Student: The target is a bacterial HypC/HybG/HupF family hydrogenase formation chaperone: MCLAIPGKIIETFDENGLKMGKIDYSGSVSKACLAYVPEADVGQYVIVHAGFAISVLDEEEAQKSLEAWDEITDKLREEGYEVENEPLSDKKKREQDQK

The starting antibody Fv is: VH: EVQLVESGGGLVQPGGSLRLSCAASGFTFSDYSMNWVRQAPGKGLEWVGEIFPAAYLYTTHYAESVKGRFTISRDDSKNSLYLQMNSLKTEDTAVYYCARSVITRRGYHTTRGGFDPWGQGTTVTVSS VL: DIVMTQTPLSLSVTPGQPASISCKSSQSLLMNDDDTYLNWVLQKPGQSPQRLIYEASNRASGVPDRFSGSGSGTDFTLKISRVEAEDVGVYYCMQNLALSTFGQGTKLEIK

Structure prediction before any mutation:
Amino acid sequence: MCLAIPGKIIETFDENGLKMGKIDYSGSVSKACLAYVPEADVGQYVIVHAGFAISVLDEEEAQKSLEAWDEITDKLREEGYEVENEPLSDKKKREQDQK
Amino acid sequence: EVQLVESGGGLVQPGGSLRLSCAASGFTFSDYSMNWVRQAPGKGLEWVGEIFPAAYLYTTHYAESVKGRFTISRDDSKNSLYLQMNSLKTEDTAVYYCARSVITRRGYHTTRGGFDPWGQGTTVTVSS
Amino acid sequence: DIVMTQTPLSLSVTPGQPASISCKSSQSLLMNDDDTYLNWVLQKPGQSPQRLIYEASNRASGVPDRFSGSGSGTDFTLKISRVEAEDVGVYYCMQNLALSTFGQGTKLEIK
């Protein structure tokens, strides 16, 4: 399962001169740097890699990605896997740390 | 052995097009972001652009100097990275390198550790 | 774009003597008070660039311990404790916090 889940920007702020975003992944919230996408603003969806928002999805793209994510997670839950809404890079890190 | 080999360089007139290739071996190519970096004769290094893995929708970014003229793509089934260069200008004359972005594991998170390896480069000359 | 400024642009060093190269970024390269997105790259004469230092202070595999990187925020230094003939080349700092950018390069020569 290697599909990045889109996150919604719910707040922007500056930290050490960097534009940052507070990103909501359907209830799970984390920070991401917006340096790649400096025009991104609250209400937009982003793809995050390693703590960076690397692209902004339009509403249609975001909806398609979220629907695909929901389908994948439903299938995994039917098979008994635990699923969390978080950036792909953070999920890989946590899985590596548990091994 | 982790290796990148560029090809496709040559002489082209201003306004022309050229496609560069970068063949990767010795690592799981599909897991890594890839970059193009160029170096004009006698000058320093200039980042050209990057492409992310399929899991990140093959997202691309470009330096402003090439945006709209250059397109980065990849074929993970062939372990290959590409640079399509259109509307070439004399200032695009350079050696073009491909380079792999490094993922650095640090405690419980991953971050970016620069570029390693770099290819040998391929020379593009844009001249009338 | 994050501007990377190196000083000096050229230096000539007697073998066995130390060398120091400064790099300053136009904004902080520290994210989350934890990760620093500053790298050093060496290009030896006639060769491709190679990774030297990553995350400001970590030596890449195979890099001798006479090379060290330091600094945080916007001010960074590469030091070579005792320069050897094989160290000649051009040294670049590079940030990859945002769209990657390089310093102008510092040419190291043996006097």

Where do they meet?

Tutor: All structures and binding effects here are computed predictions, not measurements. The antibody covers a largely hydrophobic patch that includes target Y36, F52, I54 and the I47 to H49 strand. H: and L: mark the heavy and light chains, target residues have no prefix, and numbering is sequential along each chain.

Student: The first candidate has H:Y108->D, H:R112->P and L:A98->G. What do the original residues do?

Tutor: H:R112 hydrogen-bonds to Y36 and lies against Y36 and F52. L:A98 rests on A35, and H:Y108 grazes K93 and D97. The result is a large predicted loss. No reliable pose emerges, but removing arginine's grip on two aromatic residues is a plausible cause.

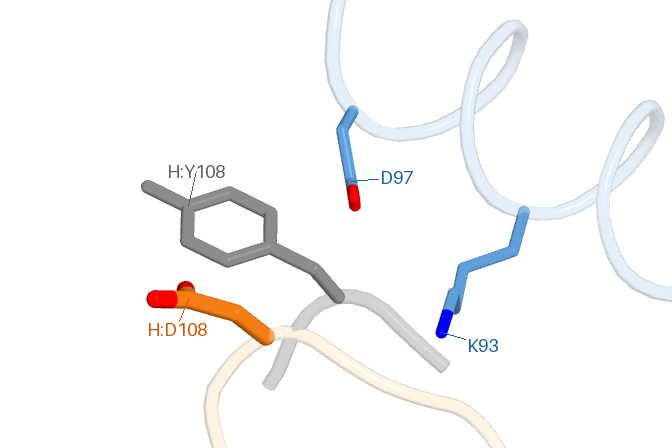
H:Y108->D is overlaid on the earlier pose near K93 and D97, with the old side chain gray, the new one orange and target residues blue. Each close-up shows one of several predicted models, with close polar atoms joined by dashes; the text follows the consensus of the predictions, so the two can differ.

Student: What about H:L57->T, H:R112->E and L:N32->R?

Tutor: Besides the arginine, these replace a leucine against I47 and an asparagine hydrogen-bonded to K31. This is expected to be a much weaker binder. Its placement is uncertain, though a new positive charge near K31 could add repulsion.

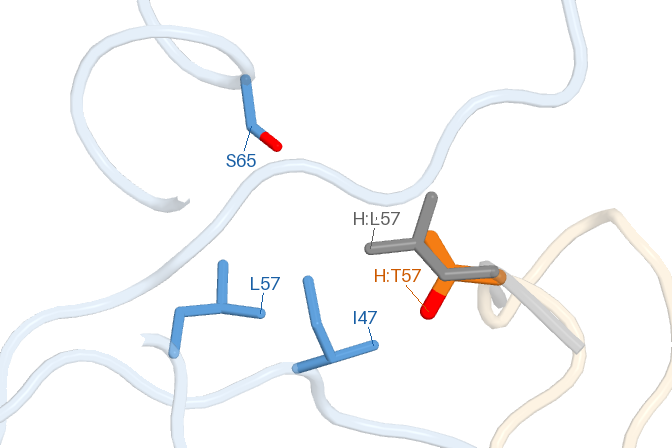
H:L57->T is laid onto the earlier pose beside target I47 and L57.

Student: And H:F52->N, H:Y56->F and L:N32->D?

Tutor: H:F52 contacts H49 and I54, H:Y56 nestles among A4, I47, V48, H49, I54 and L88, and L:N32 bonds to K31. The set is predicted to be very harmful. Without a trustworthy pose, lost aromatic packing at H:F52 is only one possible reason.

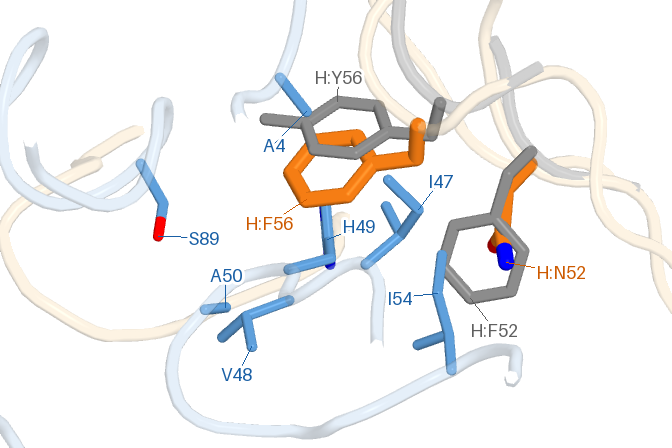
H:Y56->F and H:F52->N are overlaid on the earlier pose around I47, H49 and I54.

Student: How do L:D33->G and L:L97->R fare?

Tutor: L:D33 sits near the similarly charged E15, while L:L97 presses against L18 and F52. A large loss is predicted, with no dependable structure. Putting a charge against hydrophobic residues may outweigh any relief from repulsion.

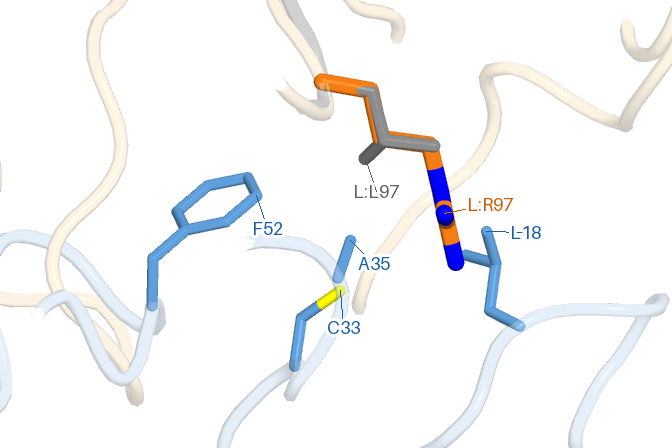
L:L97->R is laid onto the earlier pose near L18 and F52.

Student: What happens with H:F52->Y, H:G107->P and H:R112->P?

Tutor: The phenylalanine meets H49 and I54, the glycine brushes D97, and the arginine holds Y36 and F52. This candidate is expected to be a weaker binder. Its pose is unsettled, but proline cannot supply arginine's hydrogen bond, which may matter.

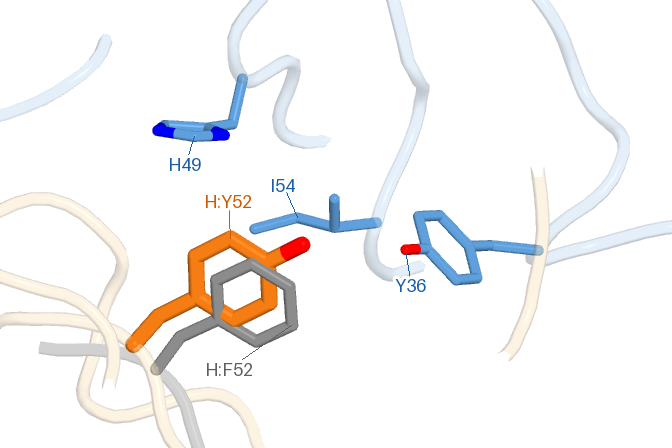
H:F52->Y is shown with Y36, H49 and I54.

Student: What about H:I103->Y and H:G107->E?

Tutor: H:I103 has no consistent target contact, and H:G107 only skims D97. The pair gives a large predicted gain and becomes the running best. H:Y103 now lies against H49, while H:E107 finds no steady partner. Packing fades between H:E50 and Y36, and between H:L57 and I47. The larger ring reaching H49 probably helps, although neither mutation is tested alone.

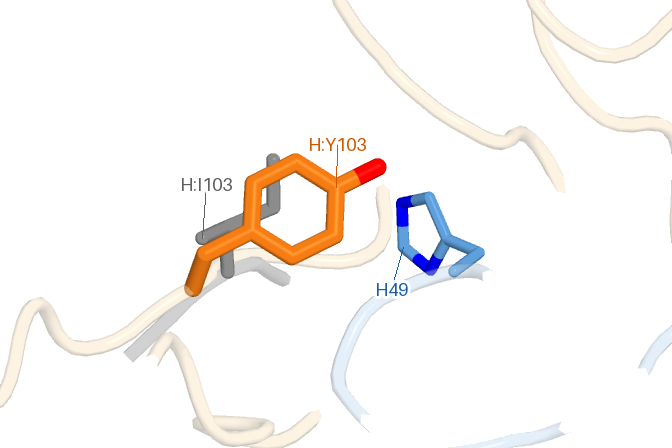
H:I103->Y is shown beside H49.

Student: On that background, what do H:Y56->H and H:L57->I do?

Tutor: H:Y56 sits among A4, I47, V48, H49 and I54, and H:L57 lightly touches target I47 and L57. These mutations are predicted to be very harmful. No pose is reliable, but a smaller, more polar ring may fill that hydrophobic niche poorly.

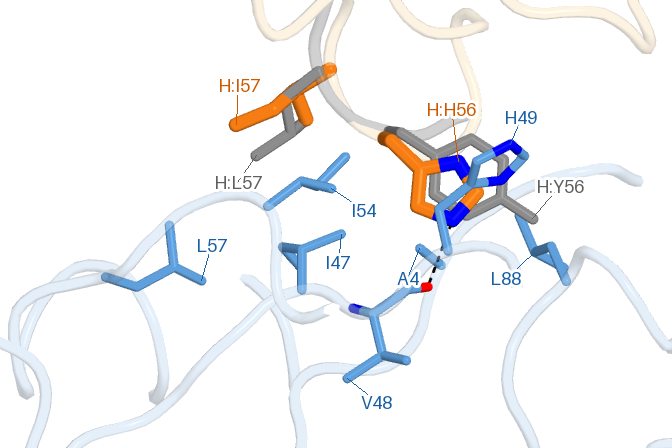
H:Y56->H and H:L57->I are shown near A4, I47, H49 and I54.

Student: And H:Y108->D, L:D34->E and L:A98->G?

Tutor: In the running best, the first two lack steady contacts and L:A98 grazes A35 and Y36. This is expected to be a stronger binder, and all three mutations carry forward. H:D108 brushes D90, L:E34 has no steady partner, L:G98 skims A35, Y36 and F52, and H:E50 regains its packing against Y36. These modest changes don't clearly explain the result. Two of the mutations also appear in the first candidate, which points toward H:R112->P as the problem there.

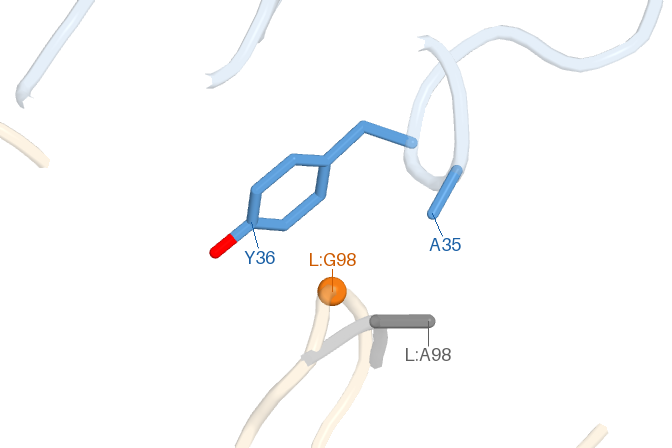
L:A98->G is shown near A35 and Y36, with the old binder laid onto the new pose.

Student: What comes of H:S33->P and L:L99->P?

Tutor: H:S33 makes no lasting contact, and L:L99 leans on Y36. The mutations give a predicted loss. H:P33 grazes H49, and L:P99 keeps the Y36 contact. Packing appears between H:F52 and Y36, H:T59 and S55, and L:S28 and N16, but H:E50 loses its packing with Y36 and H:H61 with I54. The rigid prolines may shift the fit.

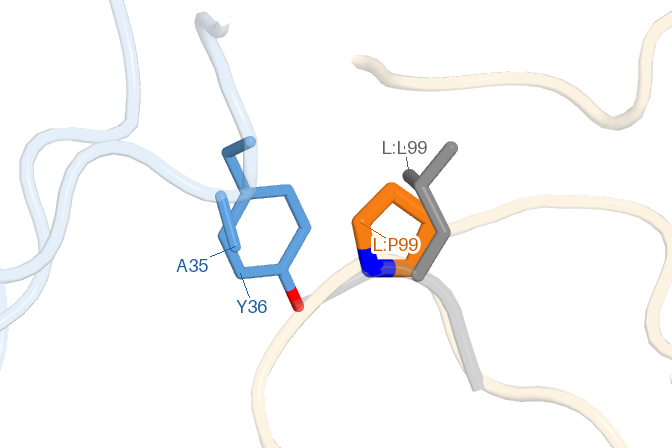
L:L99->P is shown beside A35 and Y36.

Student: What do H:Y32->H, H:A54->R and H:R112->P do?

Tutor: H:Y32 has no regular partner, H:A54 grazes target L3, and H:R112 still holds Y36 and F52. A much weaker binder is expected. H:H32 remains unengaged, H:R54 reaches M1, and H:Y103 adds contact with A50. H:P112 keeps F52 but loses Y36, and H:E50 loses its packing there too. The loosened hold on Y36 is the likely cost.

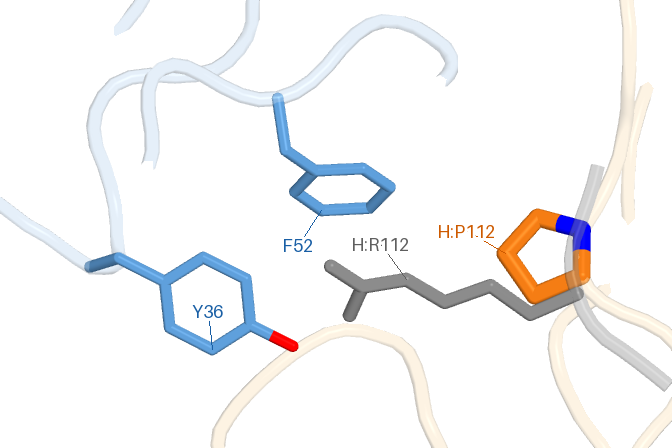
H:R112->P is shown with Y36 and F52.

Student: How about H:A54->R, L:L30->V and L:L99->P?

Tutor: H:A54 brushes target L3, L:L30 brushes L18, and L:L99 rests on Y36. The set is predicted to be harmless but no improvement, so the running best stays. H:R54 reaches M1, L:V30 still skims L18, and L:P99 meets A35 and Y36. The double-proline candidate's heavy-chain packing shifts recur, so they hardly explain its loss, and H:S33->P becomes the likelier cause.

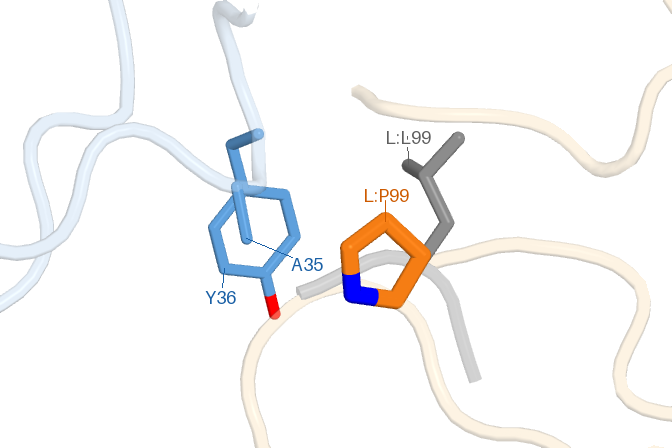
L:L99->P is shown next to A35 and Y36.

Student: And H:R105->S with H:R112->G?

Tutor: H:R105 has no steady contact in the running best, whereas H:R112 engages Y36 and F52. The predicted loss is large. Neither replacement touches the target consistently. L:M31 also loses M20, and L:N32 its backbone hydrogen bond with E15. Removing the H:R112 side chain may unsettle the light chain's fit as well.

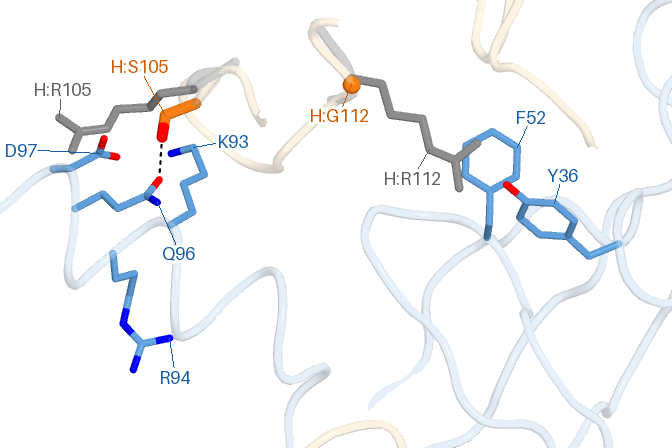
H:R112->G and H:R105->S are shown with Y36, F52, K93 and Q96.

Student: How do H:T59->L, H:T110->Y and H:R112->E fare?

Tutor: H:T59 lies against I54, H:T110 against A50, and H:R112 against Y36 and F52. Together the mutations are predicted to be very harmful. The pose is uncertain, but bulkier replacements for the threonines could crowd the site, and glutamate probably suits aromatic faces less well than arginine does.

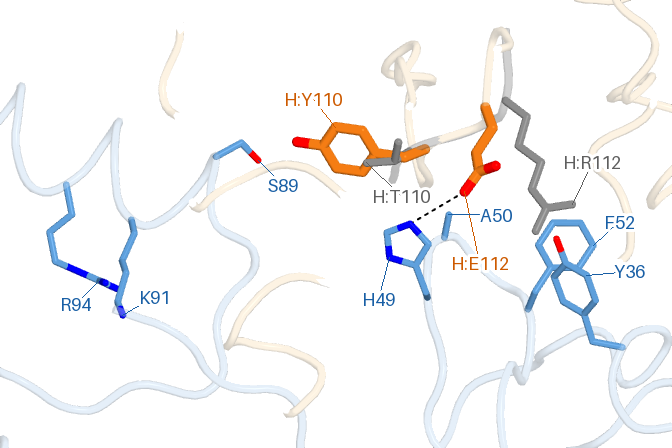
H:T110->Y and H:R112->E are shown near Y36, A50 and F52.

Student: What happens with H:F52->R, H:Y56->D and H:T104->A?

Tutor: Both aromatics cover H49 and I54, with H:Y56 also reaching A4, I47, V48 and L88. H:T104 has no lasting contact. This is expected to be a much weaker binder. No dependable placement emerges, though charged side chains are probably a poor match for this mostly nonpolar surface.

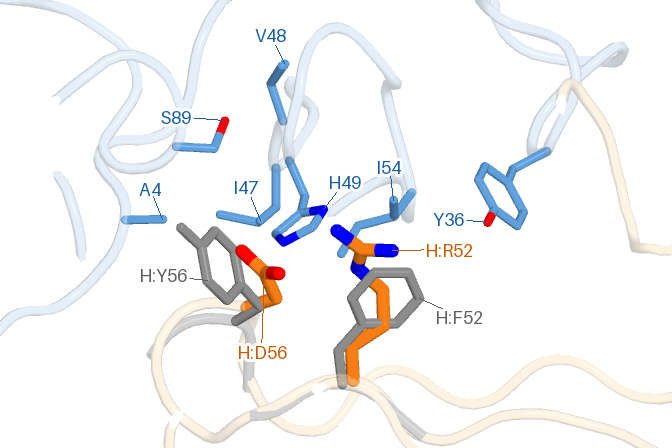
H:Y56->D and H:F52->R are overlaid on the earlier pose near I47, H49 and I54.

Student: What about H:T110->Q, H:R112->L and L:Y37->F?

Tutor: H:T110 meets A50, H:R112 holds Y36 and F52, and L:Y37 rests on F52. The outcome is a predicted loss. H:Q110 only grazes A50 and S89. H:L112 and L:F37 both keep F52, but the leucine doesn't engage Y36, suggesting that hydrophobic contact alone cannot replace the arginine.

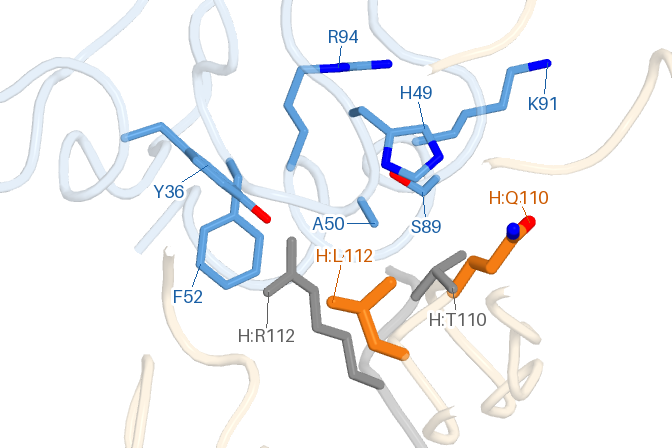
H:T110->Q and H:R112->L are shown near Y36, A50, F52 and S89.

Student: Which design is best overall?

Tutor: The one carrying H:I103->Y, H:G107->E, H:Y108->D, L:D34->E and L:A98->G. It is expected to be a much stronger binder than the start, with moderate confidence in the modelled interface: VH: EVQLVESGGGLVQPGGSLRLSCAASGFTFSDYSMNWVRQAPGKGLEWVGEIFPAAYLYTTHYAESVKGRFTISRDDSKNSLYLQMNSLKTEDTAVYYCARSVYTRREDHTTRGGFDPWGQGTTVTVSS VL: DIVMTQTPLSLSVTPGQPASISCKSSQSLLMNDEDTYLNWVLQKPGQSPQRLIYEASNRASGVPDRFSGSGSGTDFTLKISRVEAEDVGVYYCMQNLGLSTFGQGTKLEIK

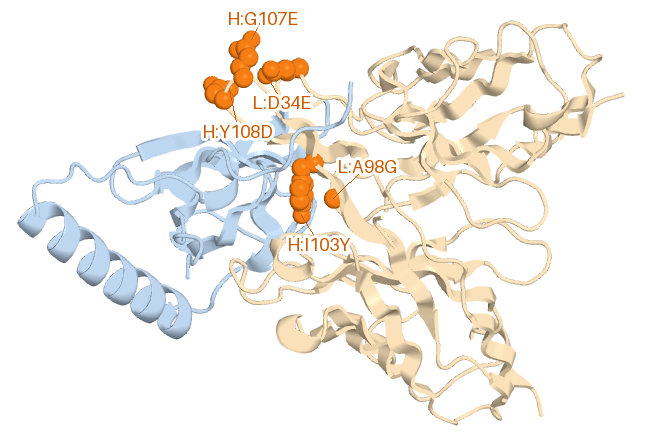
The final complex has the target in pale blue and the binder in pale orange, with side chains that differ from the start as orange spheres.

Student: So what does this target want from a binder?

Tutor: The predictions favor aromatic side chains around H49, namely H:F52, H:Y56 and H:Y103, with the first two also covering I54. They favor H:R112 spanning Y36 and F52, alongside H:E50's hydrogen bond to Y36, and nonpolar packing on target F52 from L:M31, L:Y37 and L:L97.

They argue against replacing H:R112, since every candidate that does so gives a predicted loss, and against charged or small polar residues at H:F52, H:Y56 or L:L97. Because the mutations come in groups, these preferences for single positions remain inferences.